Side-chain replacements in a minibinder against Escherichia coli HypC

The target is the hydrogenase maturation factor HypC from Escherichia coli.

Target sequence: CIGVPGQIRTIDGNQAKVDVCGIQRDVDLTLVGSCDENGQPRVGQWVLVHVGFAMSVINEAEARDTLDALQNMFDVEPDVGALLYGEEK

Starting binder sequence: SRRERDRLPRRIFEMNIRAIERQVRKLEKDPSSPEARGYLEVKEDEKAGFLELASRYGTPELVRLIRESYDALIARLQ

This is the structural model for those sequences.
């Protein structure tokens, strides 16, 4: 599977609820931290999610562009979901 | 077309690789750390996923680009 963009909704310690394609997932923020370099909580920020972890922080434009590409690939070939998400069955 | 065939897989790959580059810059300062070792493991698995994506839905040129890019980044954490 590969990293998929999600938007952080809430944070509790190093755990977050992240919206990934309309589904809320539990995501560990240990690698990226729950606060940014300015000390602000990452609520509302975008991350690449892989295997239940936030692997990287990405900006909104990167997130939207990636999600558009993922949706377009899924529309053309639905079987691609297993490669992208790793959770299809 | 070959350009059209690569368009979507390349976009996804390029966004991911840019994010990886930023994170590798942070982690390579202490590559023996548990954080760097865990990240490396996940990126090796991710490399396999992108290679399969490009093999099925992209071109041999994209496969080579993915392999080269991941190998370079992984080497920085070795």
């Amino acid at each position: 599977c590969i990293g998929v963009p999600g938007q952080i909704r809430t944070i509790d310690g190093n755990q977050a609820k992240v919206d990934v394609c309309g589904i809320q997932r539990d995501v560990d923020l240990t690698l990226v931290g729950s606060c940014d370099e300015n000390g602000q909580p990452r609520v509302g920020q975008w991350v690449l999610v892989h295997v239940g972890f936030a692997m990287s922080v990405i900006n909104e434009a990167e997130a939207r562009d990636t999600l558009d590409a993922l949706q377009n690939m899924f529309d053309v070939e639905p079987d691609v979901g297993a490669l992208l998400y790793g959770e299809e069955k | 077309s070959r350009r059209e065939r690569d368009r979507l897989p390349r976009r996804i790959f390029e966004m991911n690789i840019r994010a990886i580059e930023r994170q590798v810059r942070k982690l390579e300062k202490d590559p023996s750390s548990p954080e760097a070792r865990g990240y490396l493991e996940v990126k090796e698995d991710e490399k396999a996923g992108f290679l399969e994506l490009a093999s099925r839905y992209g071109t041999p040129e994209l496969v080579r680009l993915i392999r080269e890019s991941y190998d370079a980044l992984i080497a920085r954490l070795q």

All structures and outcomes here come from computational prediction, and none from laboratory measurement.

Leu8, on the binder's first helix, rests against the target's Ala69, Asn72 and Met73. How does L8I compare with the starting design, which is the initial reference? It is predicted to be damaging, and Leu8 stays. The variant cannot be placed reliably on the target, so there are no new contacts to explain the result.

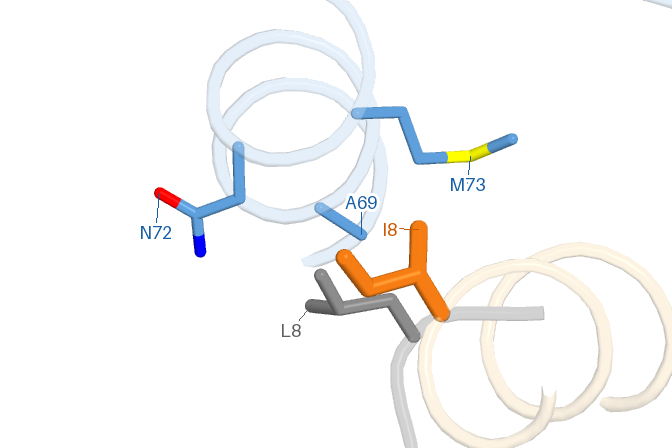
L8I beside target Ala69, Asn72 and Met73, with the old side chain gray, the new one orange and target residues blue. Throughout, dashed lines are the polar contacts of just the one model drawn; the description keeps to bonds found in a majority of the models.

Lys43, on the binder's second helix, only grazes the target's Met55. What does K43L do? The modelled interaction gets much stronger, and this variant becomes the reference. Leu43 also just brushes Met55, but binder Ala19 now meets target Leu48 and forms a backbone hydrogen bond with Ser56. A nonpolar side chain in place of a charge may let the helices settle better over these hydrophobic strand residues.

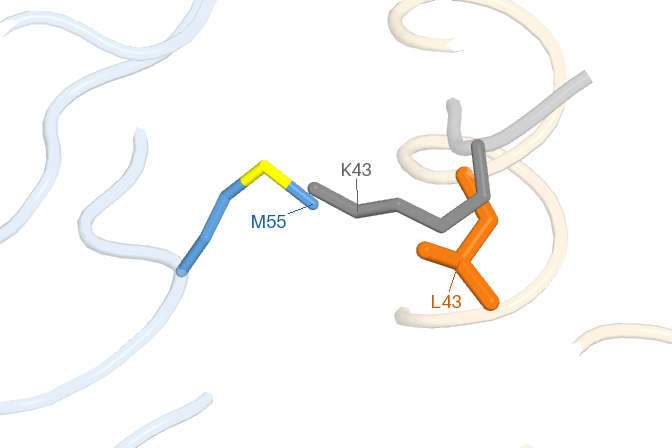
K43L shown with target Met55.

Binder Asn16 lies against target Gly3 and Leu48 and hydrogen-bonds to the Gly3 backbone. How does N16W fare? It comes out behind in the prediction and is dropped. Tryptophan keeps the packing and reaches target Met55, but both position 16 and binder Glu46 lose their hydrogen bonds to Gly3. The added bulk probably cannot make up for leaving that backbone without its polar partners.

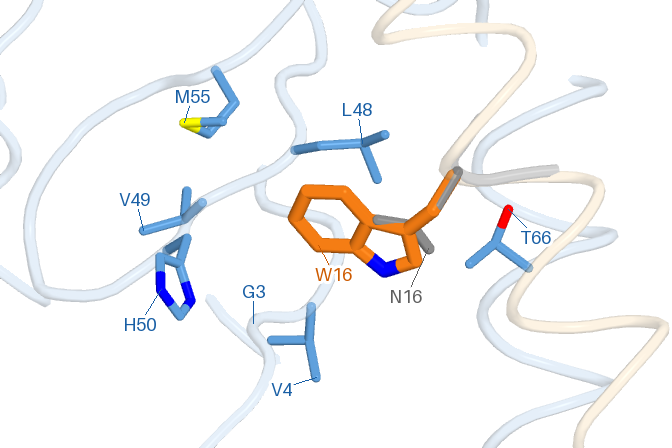
N16W among target residues including Gly3, Leu48, His50 and Met55.

Binder Tyr39 sits against target Leu31 and Met55, with a hydrogen bond to the Met55 backbone. What happens when Y39F removes its hydroxyl? This step is predicted to be deleterious, so the reference keeps tyrosine. Phenylalanine touches the same two residues but cannot make the hydrogen bond, which suggests that the hydroxyl adds something the ring alone does not supply.

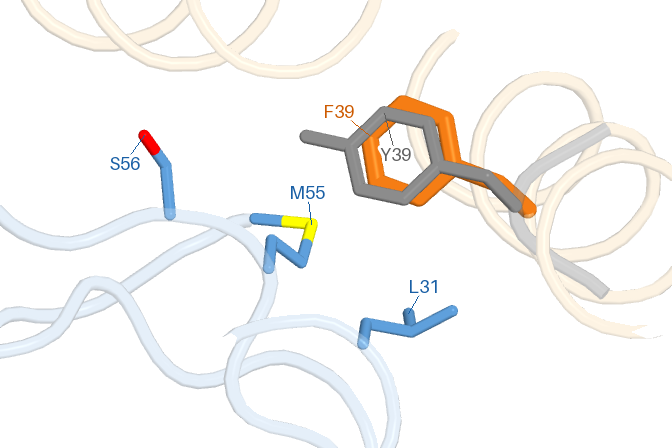
Y39F with target Leu31, Met55 and Ser56.

Gly38, in the binder's second helix, makes only marginal contact with target Leu31. What is the effect of G38K? It is predicted to be advantageous and joins K43L in the reference. Lys38 lies along target Leu31 and Phe53, while binder Val42 picks up Val51 and Phe53 of the target. The hydrocarbon part of lysine likely covers hydrophobic surface that glycine leaves open, and replacing glycine may also steady the helix.

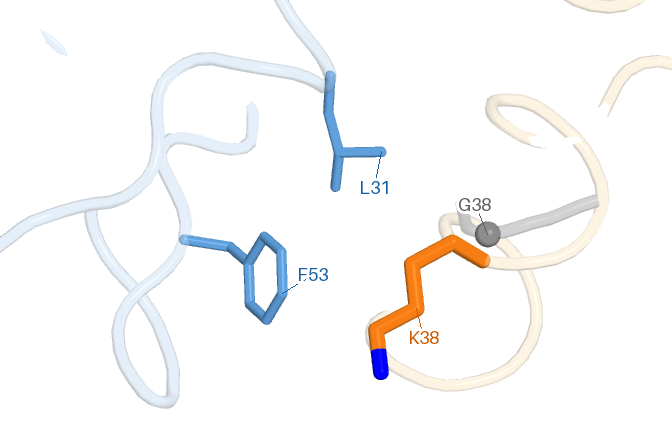
G38K next to target Leu31 and Phe53.

Binder Glu46 hydrogen-bonds to the backbone of target Gly3, and it meets target His50 through both packing and a backbone hydrogen bond. Where does E46V leave the design? The modelled interaction gets weaker, and Glu46 is retained. Valine still touches His50, but both hydrogen bonds disappear. A short nonpolar side chain seems poorly suited to a site that offers polar partners.

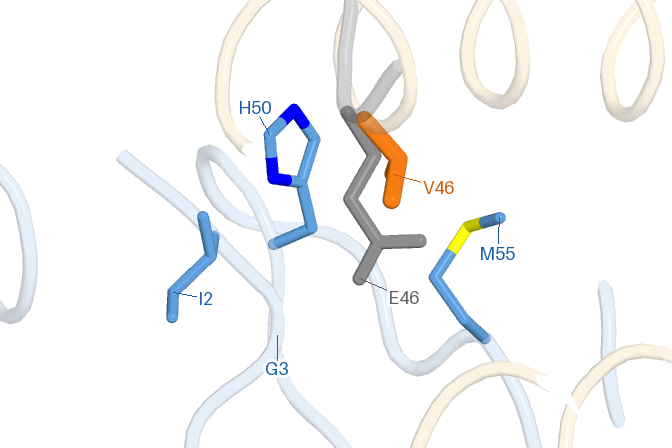
E46V with target Ile2, Gly3, His50 and Met55.

Ile20, on the binder's first helix, presses against target Met55. What follows from shortening it with I20A? The replacement is predicted to be damaging and is not carried forward. Alanine no longer reaches Met55 and only skims target Ser56, while binder Tyr39 and Val42 also lose some packing. Isoleucine's bulk probably helps hold together the hydrophobic cluster around Met55.

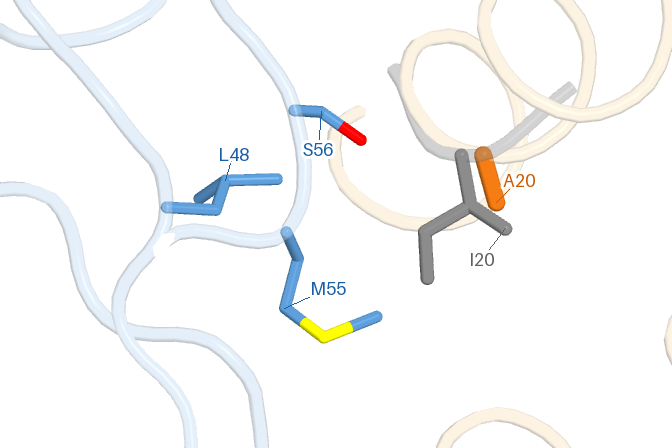
I20A near target Leu48, Met55 and Ser56.

Binder Met15 lightly touches Glu62, Asp65 and Thr66 on a target helix. Does M15T change the prediction? It is predicted to be neutral, and the reference keeps Met15. Threonine contacts target Glu62 and hydrogen-bonds to Asp65, while binder Asn16 loses its packing against target Gly3. These changes may offset one another, or a hydrogen bond that competes with water may simply add little.

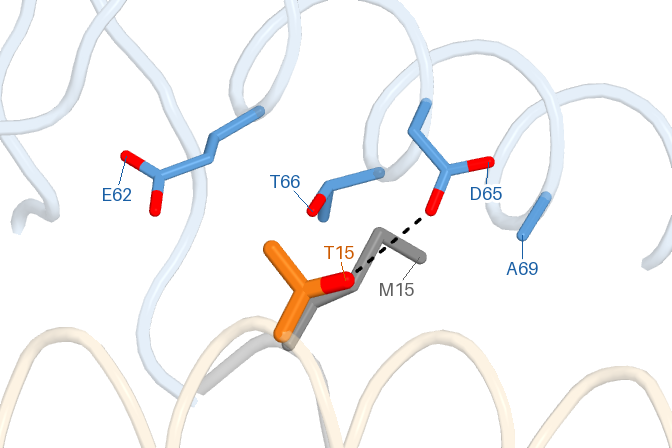
M15T alongside target Glu62, Asp65, Thr66 and Ala69.

Binder Val42 nestles among the target's His50, Val51, Phe53 and Met55. How does the larger side chain of V42L perform? The step is predicted to be tolerated, with no clear gain, so Val42 remains. Leucine keeps His50, Phe53 and Met55 but gives up Val51. This patch apparently accepts either aliphatic side chain.

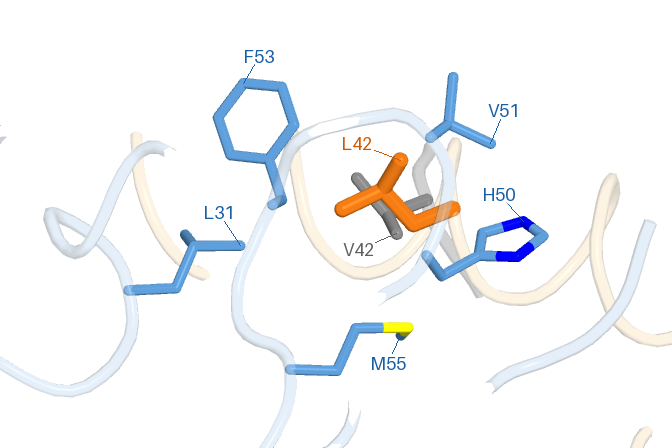
V42L amid target Leu31, His50, Val51, Phe53 and Met55.

Binder Ile12 fits against Ala69, Leu70 and Met73 on the target's helical surface. What does the smaller, more polar I12T bring? It comes out about level in the prediction, and the reference is unchanged. Threonine retains only Leu70, but binder Met15 now reaches target Ala69 and binder Leu8 reaches target Val76. Neighbouring side chains may be compensating for the lost packing.

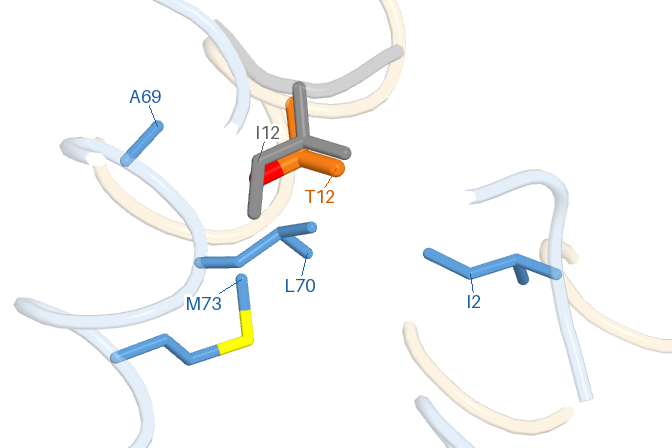
I12T with target Ile2, Ala69, Leu70 and Met73.

Glu61, on the binder's third helix, has no consistent contact with the target. Does E61A matter? It is predicted to be neutral and is not adopted. Alanine makes no lasting contact either, so the position probably lies too far from the interface for its charge to have much influence.

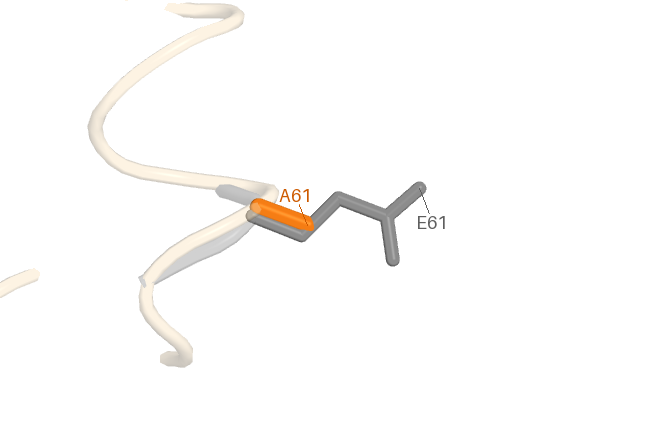
E61A on the binder, with no target residue near enough to be drawn.

Binder Arg22 forms a salt bridge with target Glu62 and a hydrogen bond to the backbone of target Val57. How does R22I compare? The modelled interaction gets slightly weaker, so Arg22 stays. Isoleucine can make neither interaction and finds no regular partner on the target. The small penalty suggests that these polar links play a supporting role.

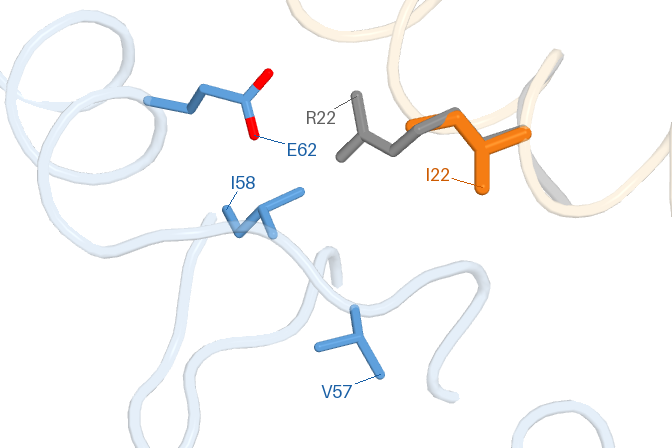
R22I beside target Val57, Ile58 and Glu62.

Binder Tyr39 still covers target Leu31 and Met55 and bonds to the Met55 backbone. What happens with Y39K? This variant comes out far behind in the prediction and is set aside. Lysine keeps the Leu31 contact and the backbone hydrogen bond, and even adds a bond to target Ser56. However, it stops packing against Met55, as does binder Ile20, and binder Val42 loses target His50 and Val51. Taken with Y39F, this suggests that the site favors ring and hydroxyl together, and that extra hydrogen bonds cannot stand in for the ring.

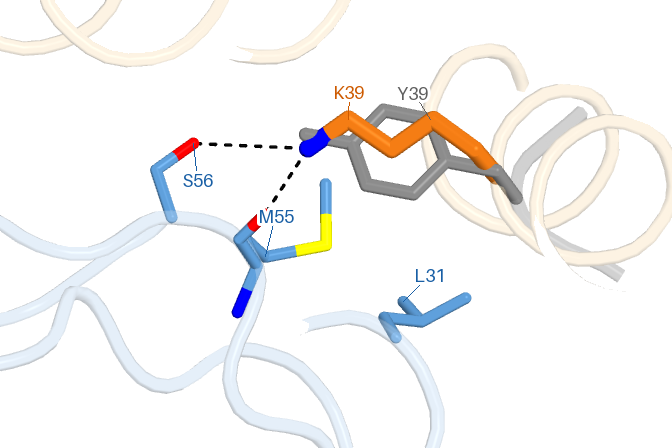
Y39K with target Leu31, Met55 and Ser56.

Phe50, on the binder's second helix, leans on target Ile2. What comes of removing its ring with F50A? The replacement is predicted to be slightly beneficial and enters the reference. Alanine scarcely reaches Ile2, and binder Arg11 gains a hydrogen bond to the backbone of target Asp65, while some packing is lost elsewhere. The contacts do not clearly explain the gain, though a smaller side chain might ease the fit.

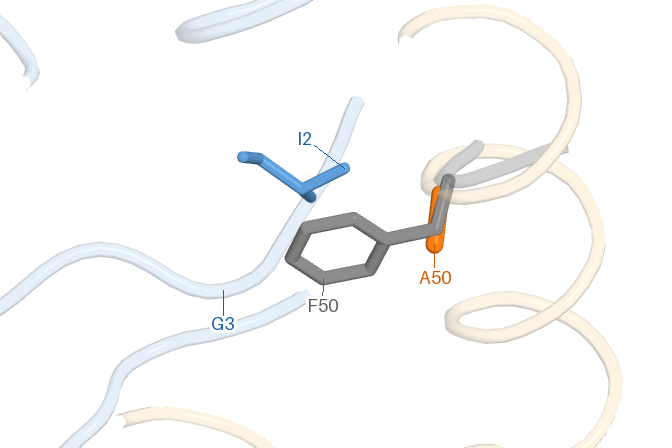
F50A near target Ile2 and Gly3.

The best design overall is G38K/K43L/F50A, which comes out far ahead of the starting design in the prediction and has a confidently modelled interface.

Final binder sequence: SRRERDRLPRRIFEMNIRAIERQVRKLEKDPSSPEARKYLEVLEDEKAGALELASRYGTPELVRLIRESYDALIARLQ

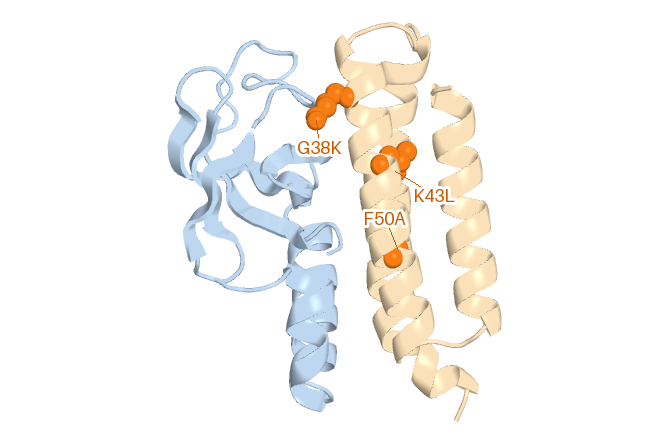
The whole final complex, with the target pale blue, the binder pale orange and the side chains of G38K/K43L/F50A as orange spheres.

The predictions favor a binder that covers HypC's hydrophobic patch of Leu31, Leu48, Phe53 and Met55. On the binder, that means tyrosine at 39 for both packing and hydrogen bonding, a substantial nonpolar side chain such as isoleucine at 20, leucine over lysine at 43, and lysine over glycine at 38. Either valine or leucine serves at 42. They also favor the polar binder residues Asn16 and Glu46 as partners for the target's Gly3 backbone, with a smaller contribution from binder Arg22 opposite target Glu62.

Along the target's helices, the predictions prefer leucine to isoleucine at binder position 8 but accept threonine at 12 or 15. Binder Arg11 pairs with target Asp65 and Asp68, and binder Leu53 and Tyr57 gather around target Leu83, although no step tests these positions. Alanine suffices at binder positions 50 and 61. What the predictions disfavor is trading the hydrogen bonds to target Gly3 for nonpolar side chains, thinning the packing around target Met55 and, above all, exchanging the binder's aromatic Tyr39 for a flexible, charged lysine.